The target is a DUF3558 domain-containing protein from Nocardia, and the sequence here may be just one domain of it. Its binding site combines beta strands and loops, with exposed hydrophobic side chains alongside charged ones.

Target sequence: MACAVALASGCGADDADDGPTGSALFDPCTDIKNGTFRKAGFDPATKTHPAPDTFPQRCAVDRTGGGGLVLEHVMNIGPNSAYERALGYARSDVNGHPTTTTINGREAFTTPQSLAVLDKTIPMGCDAYLRTKLGTLRIGMATDAATCKGVLEAATVLEPSLGRDR

Starting design, a 64-residue minibinder: MKREYLSREDIIELSKFILEKRGKPKEAENYKDYNEFGLKALVKEAEEEGDFELLEEIKEFISR

Backbone model:
């Protein structure tokens, strides 16, 4: 009777692959309400959860008129602040120009993003990083301009979804 | 006209191109899930594999 052995591991598989507890984990695809995405200018019907086994806190959503938004909450690794690490990387990047700011009173920075391939580099949008208690929320916008104003506007609308406890 | 930045459509097109060149047509069918994170990962994989022919094709795409 193989079923008896499989019951301990196969009936829901809830003990080994649950990942972090649901209350501690911010999932941008579920924890940001559809109305909030619409207010930020995004179409929640286009939401996808890319590579959820690898990136459980990532969400992709398209603007109504085109151009996408990617959100990812990156967890701290022990005492290592994901926010401070991201800021440090942006400051040391030869193409990075981080600008520190606040978004609804929350500590944040923005930095332009680019793709580097061999000896060529091309802009592809802007990131905003918002400090959270357990890590950082990264908001990336692929836009037709290399400015960060678009991502700052989106982040202002989206930031309340983190709540005051994150 | 020379490309000054990668648009959303450019990111999708380039991601699909890379996936097809690497023999992953099923993943290329889901190219609309790709964004700047995914594109960076595809390019990084090509760099780690030393696929310089593909890297030159990507460079040509972004230089036009």
């Amino acid at each position: 009777m193989a079923c008896a052995v499989a019951l301990a591991s196969g009936c829901g598989a809830d003990d080994a692959d649950d990942g972090p507890t649901g209350s501690a984990l911010f999932d941008p695809c579920t924890d940001i309400k559809n109305g909030t995405f619409r207010k930020a200018g995004f179409d929640p019907a286009t939401k996808t959860h890319p590579a959820p086994d690898t990136f459980p806190q990532r969400c992709a959503v398209d603007r109504t008129g085109g151009g996408g938004l990617v959100l990812e909450h990156v967890m701290n690794i022990g005492p290592n602040s994901a926010y401070e690490r991201a800021l440090g990387y942006a400051r040391s990047d030869v193409n990075g120009h981080p600008t520190t700011t606040t978004i609804n009173g929350r500590e944040a920075f923005t930095t332009p993003q680019s793709l580097a391939v061999l000896d060529k580099t091309i802009p592809m949008g802007c990131d905003a990083y918002l400090r959270t208690k357990l890590g950082t929320l990264r908001i990336g916008m692929a836009t037709d301009a290399a400015t960060c104003k678009g991502v700052l506007e989106a982040a202002t609308v989206l930031e309340p979804s983190l709540g005051r406890d994150r | 006209m020379k490309r000054e930045y990668l648009s959303r459509e450019d990111i999708i097109e380039l991601s699909k191109f890379i996936l097809e060149k690497r023999g992953k047509p099923k993943e290329a069918e889901n190219y609309k899930d790709y964004n700047e994170f995914g594109l960076k990962a595809l390019v990084k994989e090509a760099e780690e594999e030393g696929d310089f022919e593909l890297l030159e094709e990507i460079k040509e795409f972004i230089s036009r």

At the start, the binder's third and fourth helices lie against target Leu115, Val117 and Leu118. Its N-terminal loop follows target Ile122 to Met124, and its first helix reaches target Asp62. All structures and binding outcomes here are computed, and none has been measured in the lab.

## Variant 1: L6Y+E36M

What is the predicted effect of L6Y+E36M on binding?

Result: Negative. Binder Leu6 sits in a loop against target Leu115, Ile122 and Met124, with a backbone hydrogen bond to Pro123. Tyrosine keeps only the Met124 contact, suggesting that its ring fits poorly. In another binder loop, Met36 still touches target Met124 and removes a negative charge near Asp127, but the pair is not kept.

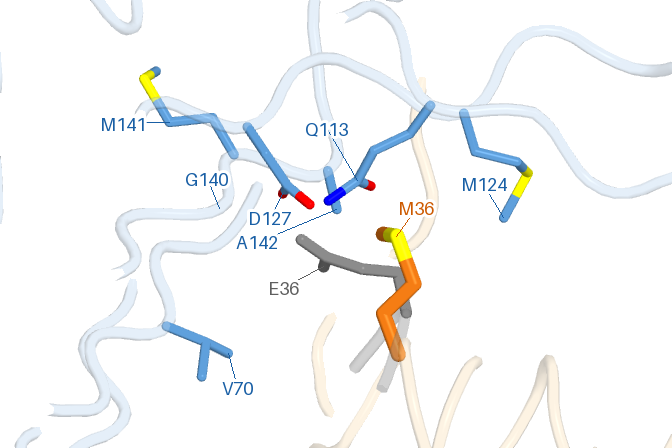
E36M near target Met124 and Asp127, with the old side chain gray, the new one orange and target residues blue. Here and below, any dashes link polar atoms that lie close in one sampled model; only those that persist from model to model count as bonds in the text.

## Variant 2: R8V+L55F

How does R8V+L55F change the computed affinity?

Result: It decreases. In the binder's first helix, Arg8 forms a salt bridge with target Asp62 and rests on Gly68. Valine gives up both and touches target Ala142 instead. In the fourth helix, Phe55 meets target Val117 and Leu118 just as leucine does. The lost polar contact is a plausible cause.

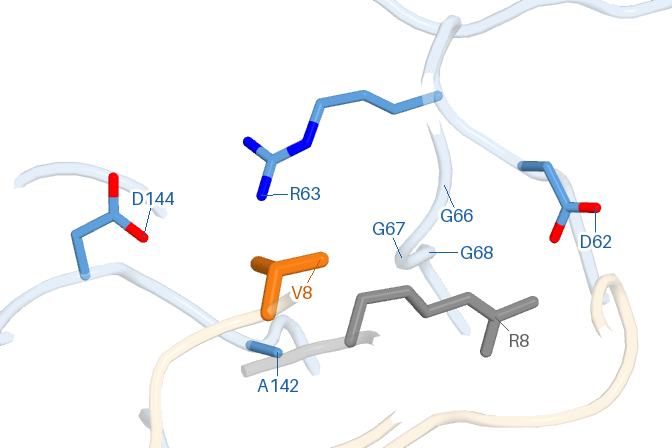
R8V with target Asp62, Gly68 and Ala142.

## Variant 3: L39Y+K40G

If we swap in L39Y+K40G, is the binder expected to hold on any differently?

Result: Yes, its predicted hold weakens. In the binder's third helix, Leu39 lies on target Leu115, while Lys40 hydrogen-bonds to Gln113 and leans on Met124. Glycine removes that side chain and tends to destabilize helices. The variant has no reliably modelled binding position, so its contacts cannot be read.

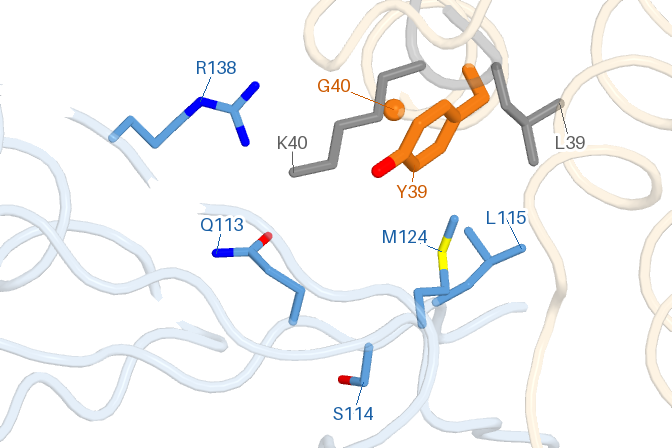
L39Y+K40G with target Gln113, Leu115 and Met124.

## Variant 4: R8Y+F37E

Does R8Y+F37E compromise binding in the model?

Result: No, predicted binding is about the same. Binder Tyr8 trades the salt bridge to target Asp62 for a seat on Gly66 to Gly68 and Ala142, with a hydrogen bond to the Gly68 backbone. Binder loop residue 37 goes from touching target Arg138 to forming salt bridges with it and Arg58. The new contacts bring no net gain, and the starting design stays.

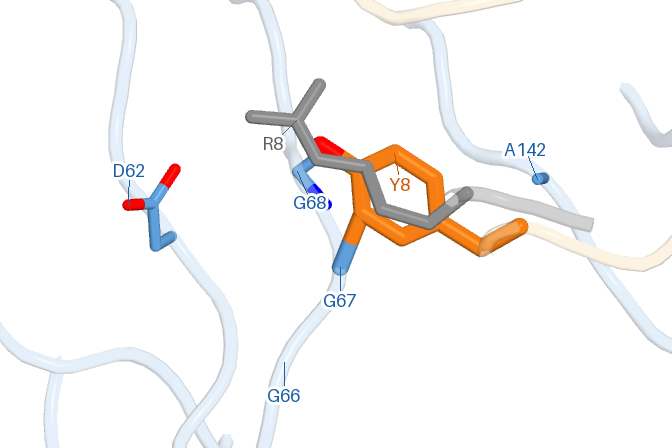
R8Y with target Asp62, Gly66 to Gly68 and Ala142.

## Variant 5: K40Y+L55I

What does K40Y+L55I do to predicted binding?

Result: The effect is strongly negative. Binder Lys40 gives way to a rigid ring where it reaches target Gln113 and Met124. Binder Leu55, against target Val117 and Leu118, becomes beta-branched, a shape less suited to helices. Either could matter, but the modelled complex is too uncertain to show new contacts.

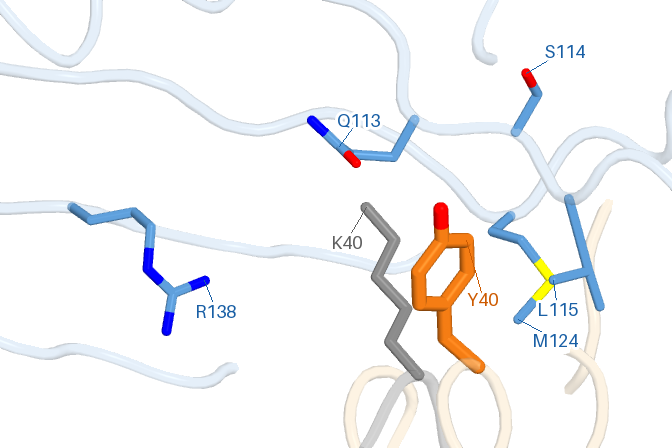
K40Y with target Gln113, Leu115 and Met124.

## Variant 6: R8Y+I11Q

How do we expect affinity to respond to R8Y+I11Q?

Result: Predicted affinity increases. Binder Tyr8 replaces arginine's salt bridge to target Asp62 with a hydrogen bond and lies on Gly67, Gly68 and Ala142. Glycines leave room for a flat ring to approach the backbone. A turn along the helix, binder Ile11 only grazes the target, whereas Gln11 rests on target Met124 and hydrogen-bonds to its backbone. Binder Lys32 also gains a salt bridge with target Asp62.

R8Y gives no gain when paired with F37E, so Gln11 may matter, though neither replacement is tested alone. Both carry forward in the best design so far.

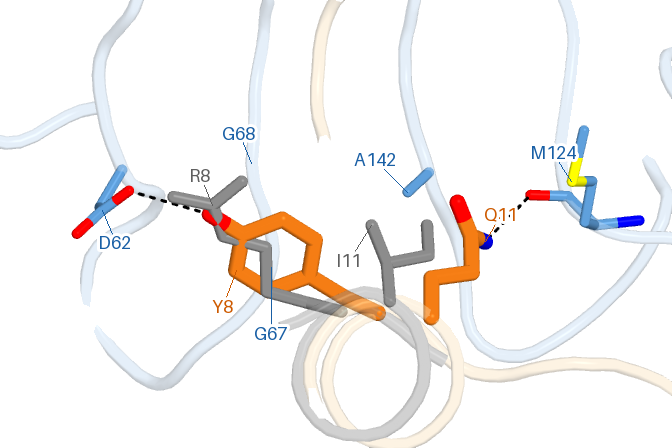
R8Y+I11Q with target Asp62, Gly67, Gly68, Met124 and Ala142.

## Variant 7: E36R+E56D

With E36R+E56D, does the modelled grip change?

Result: Not really. Binder Glu36 now touches target Val70. Arginine instead forms a salt bridge with target Asp127, hydrogen-bonds to the Met124 backbone and meets Gln113 and nearby residues. In the binder's fourth helix, the shorter Asp56 all but loses glutamate's contact with target Leu118. The effects may cancel or both be small, and neither replacement is kept.

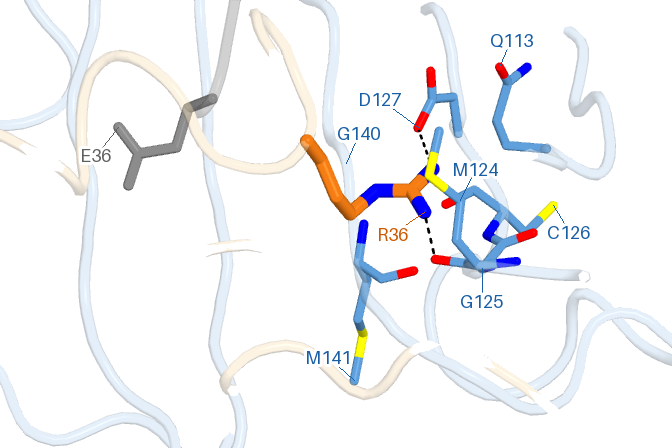
E36R with target Gln113, Met124 and Asp127, the old binder overlaid on the new pose.

## Variant 8: L6A+L55Y

Is L6A+L55Y predicted to compromise binding?

Result: Yes, severely. Alanine removes most of the binder side chain that fills the space among target Leu115, Ile122 and Met124. Binder Tyr55 brings a larger, more polar group to leucine's place beside target Leu118. Both could spoil hydrophobic packing, but no dependable pose emerges to check this.

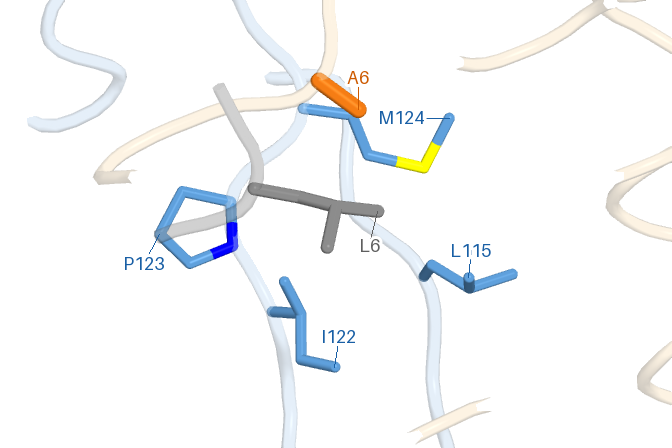
L6A with target Leu115, Ile122, Pro123 and Met124.

## Variant 9: E36D+V43M

What is the computed effect of E36D+V43M?

Result: Neutral. Binder Asp36 retains the contact with target Val70. In the third helix, Met43 covers target Leu115 and Val117 as valine does, so this spot seems to accept a longer hydrophobic side chain. The best design so far is unchanged.

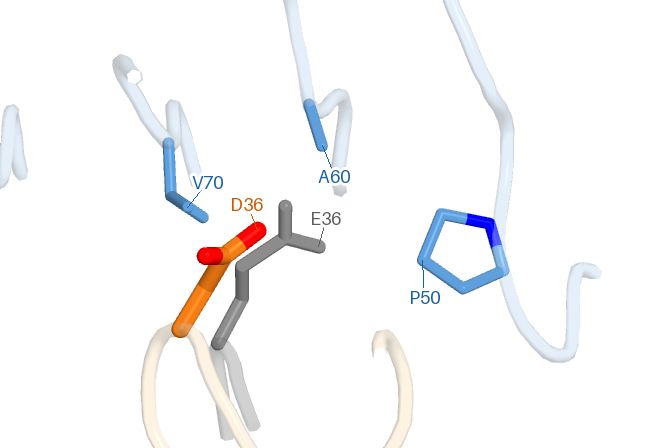
E36D with target Pro50, Ala60 and Val70.

## Variant 10: Y5W+Q11M

Which way does Y5W+Q11M move the predicted affinity?

Result: Down. In the binder's N-terminal loop, Tyr5 touches target Pro123, Asp144 and Ala145 and hydrogen-bonds to the Asp144 backbone. Tryptophan meets target Pro123, Thr143 and Asp144 without that bond. Binder Met11 touches target Met124 and Ala142 but cannot reproduce glutamine's backbone hydrogen bond, which may leave a polar group unpaired.

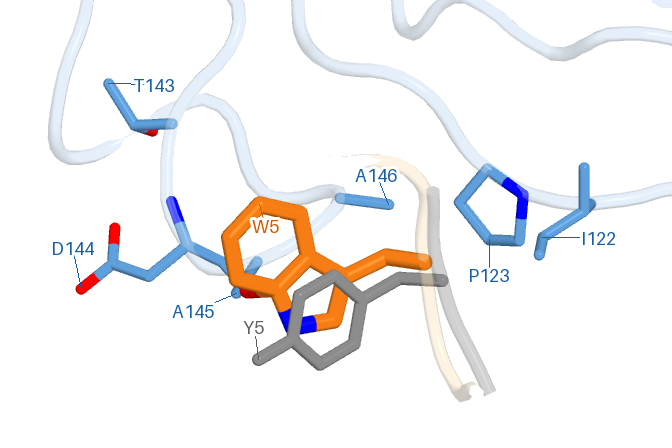
Y5W with target Pro123 and Thr143 to Ala146.

## Variant 11: Y5F+D33E

If we bring in Y5F+D33E, should the binder hold on any differently?

Result: Yes, it is predicted to hold on better. Binder Phe5 keeps only the contact with target Pro123, so tyrosine's hydrogen bond appears dispensable. Binder loop residue Asp33 merely brushes target Pro50 and Ala51, while Glu33 makes a backbone-to-backbone hydrogen bond with Ala51. Since that bond uses no side chain, a shift of the loop may be responsible. The credit cannot be divided, and both replacements join the best design so far.

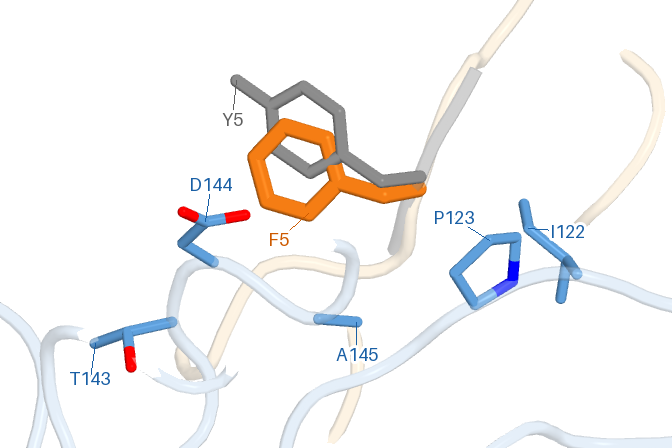
Y5F with target Pro123, Asp144 and Ala145.

## Variant 12: Y8F+Q11V

Does computed binding suffer with Y8F+Q11V?

Result: Yes, greatly. Binder Phe8 still lies on target Gly67 and Gly68 and adds Ala142, but it has no hydroxyl for Asp62. Binder Val11 loses the bond to the target Met124 backbone and hardly reaches that residue. With the ring still seated, the likely lesson is that the first helix needs its polar attachments.

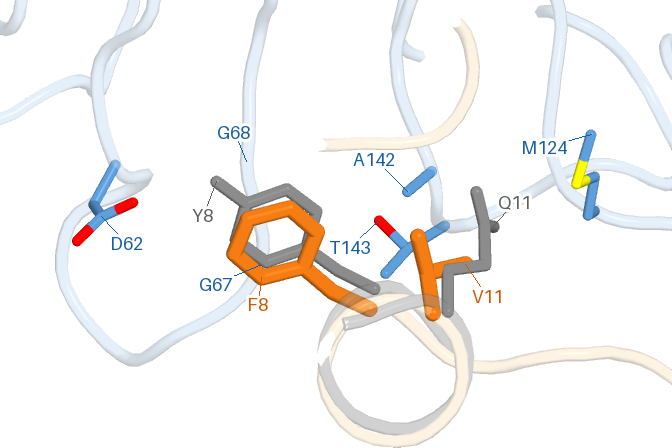
Y8F+Q11V with target Asp62, Gly67, Gly68 and Met124.

## Variant 13: F5W+L6V

What effect on binding is expected from F5W+L6V?

Result: A negative one. Binder Trp5 extends beyond target Pro123 to Ala142, Thr143 and Asp144. Binder Val6 keeps target Ile122 and the backbone bond to Pro123, but no longer reaches Met124. Every variant that replaces Leu6 gives up some predicted binding, which suggests that leucine's shape suits this spot.

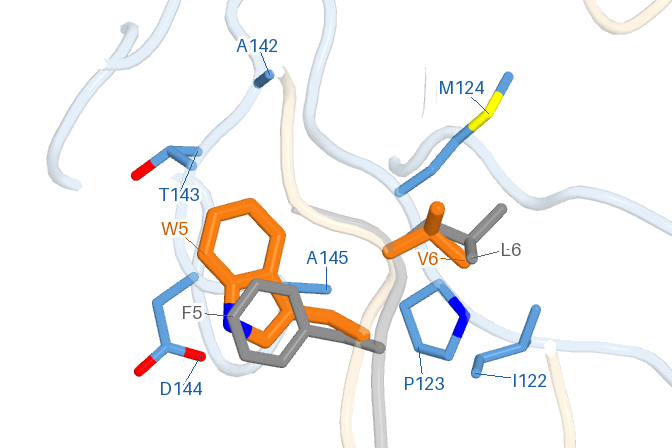
F5W+L6V with target Ile122 to Met124 and Ala142 to Asp144.

## Variant 14: Y8S+L55V

What happens to modelled affinity with Y8S+L55V?

Result: It decreases. Binder Ser8 has a hydroxyl but is short, losing target Asp62 and Gly68 and keeping only Gly67. Binder Val55 still touches target Leu118, as leucine does. A hydroxyl at position 8 apparently needs tyrosine's reach.

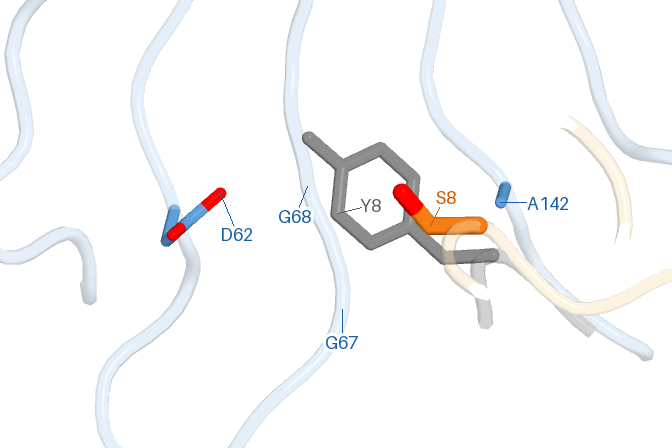
Y8S with target Asp62, Gly67 and Gly68.

## Variant 15: Y8R+K32E

Does swapping in Y8R+K32E alter the predicted hold?

Result: Yes, it loosens. Binder Arg8 regains its salt bridge with target Asp62 but lacks the ring's contacts with Gly67 and Gly68. Reversing the charge at binder loop position 32 removes lysine's salt bridge to the same aspartate, leaving only a light touch on target Pro50. Binder Glu9 also loses its bond to the target Gly67 backbone. Any of these losses could contribute.

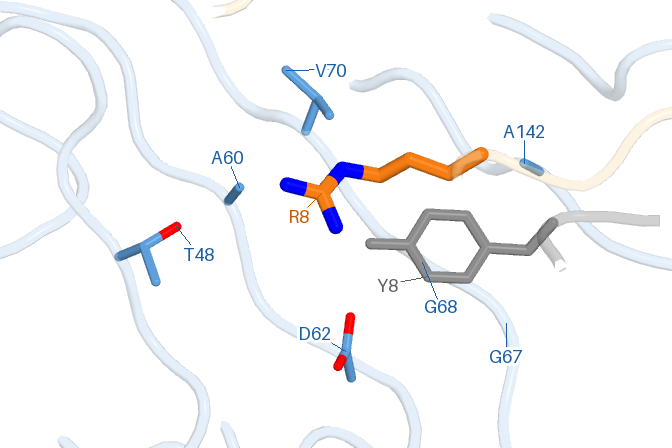
Y8R with target Asp62, Gly67 and Gly68.

## Variant 16: N35L+K40T

Is binding expected to be compromised by N35L+K40T?

Result: Yes, predicted binding is weaker. Binder loop position 35 makes only glancing contact as either asparagine or leucine. Binder Thr40 loses lysine's hydrogen bond to target Gln113 and scarcely reaches Leu115 and Met124, making it the likelier cause.

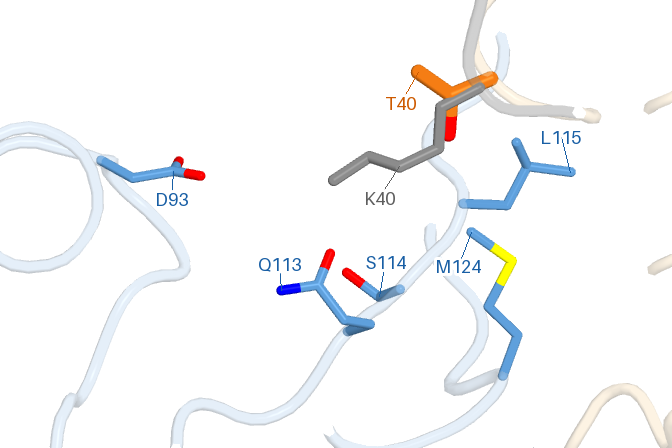
K40T with target Gln113, Leu115 and Met124.

## What this target wants

The best design overall is variant 11, which carries Y5F+R8Y+I11Q+D33E. It is predicted to bind far better than the starting design, with a confidently modelled interface.

Final sequence: MKREFLSYEDQIELSKFILEKRGKPKEAENYKEYNEFGLKALVKEAEEEGDFELLEEIKEFISR

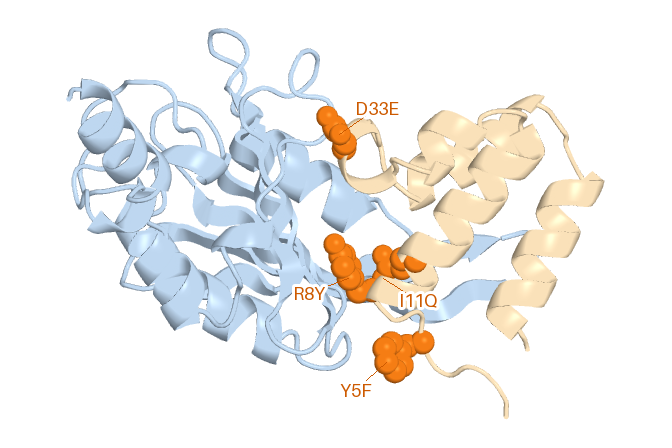
The final complex, with the target pale blue, the binder pale orange and side chains that differ from the start as orange spheres.

The predictions favor hydrophobic cover for the target's exposed patch. Binder Leu39, Val43, Phe52, Leu55, Ile58 and Ile62 spread over target Leu115, Val117, Leu118 and Ile122, with binder Lys59 pairing with target Asp119 at the edge. Binder Phe5 and Leu6 follow target Ile122 to Met124, and Leu6 also bonds to the backbone there.

Around this patch, the predictions favor polar side chains with enough reach. Binder Tyr8 covers target Gly67 and Gly68 while bonding to Asp62, which also pairs with binder Lys32. Binder Gln11 bonds to the target Met124 backbone, and binder Lys40 to target Gln113. The backbone of binder Glu33 secures its loop against target Ala51.

Binder positions 36 and 43 appear to allow some variation. The predictions argue against tryptophan at 5, small or purely nonpolar side chains at 8, hydrophobic ones at 11, a negative charge at 32, and replacing Leu6, Lys40 or Leu55. Because every variant changes two positions, each of these preferences remains an inference.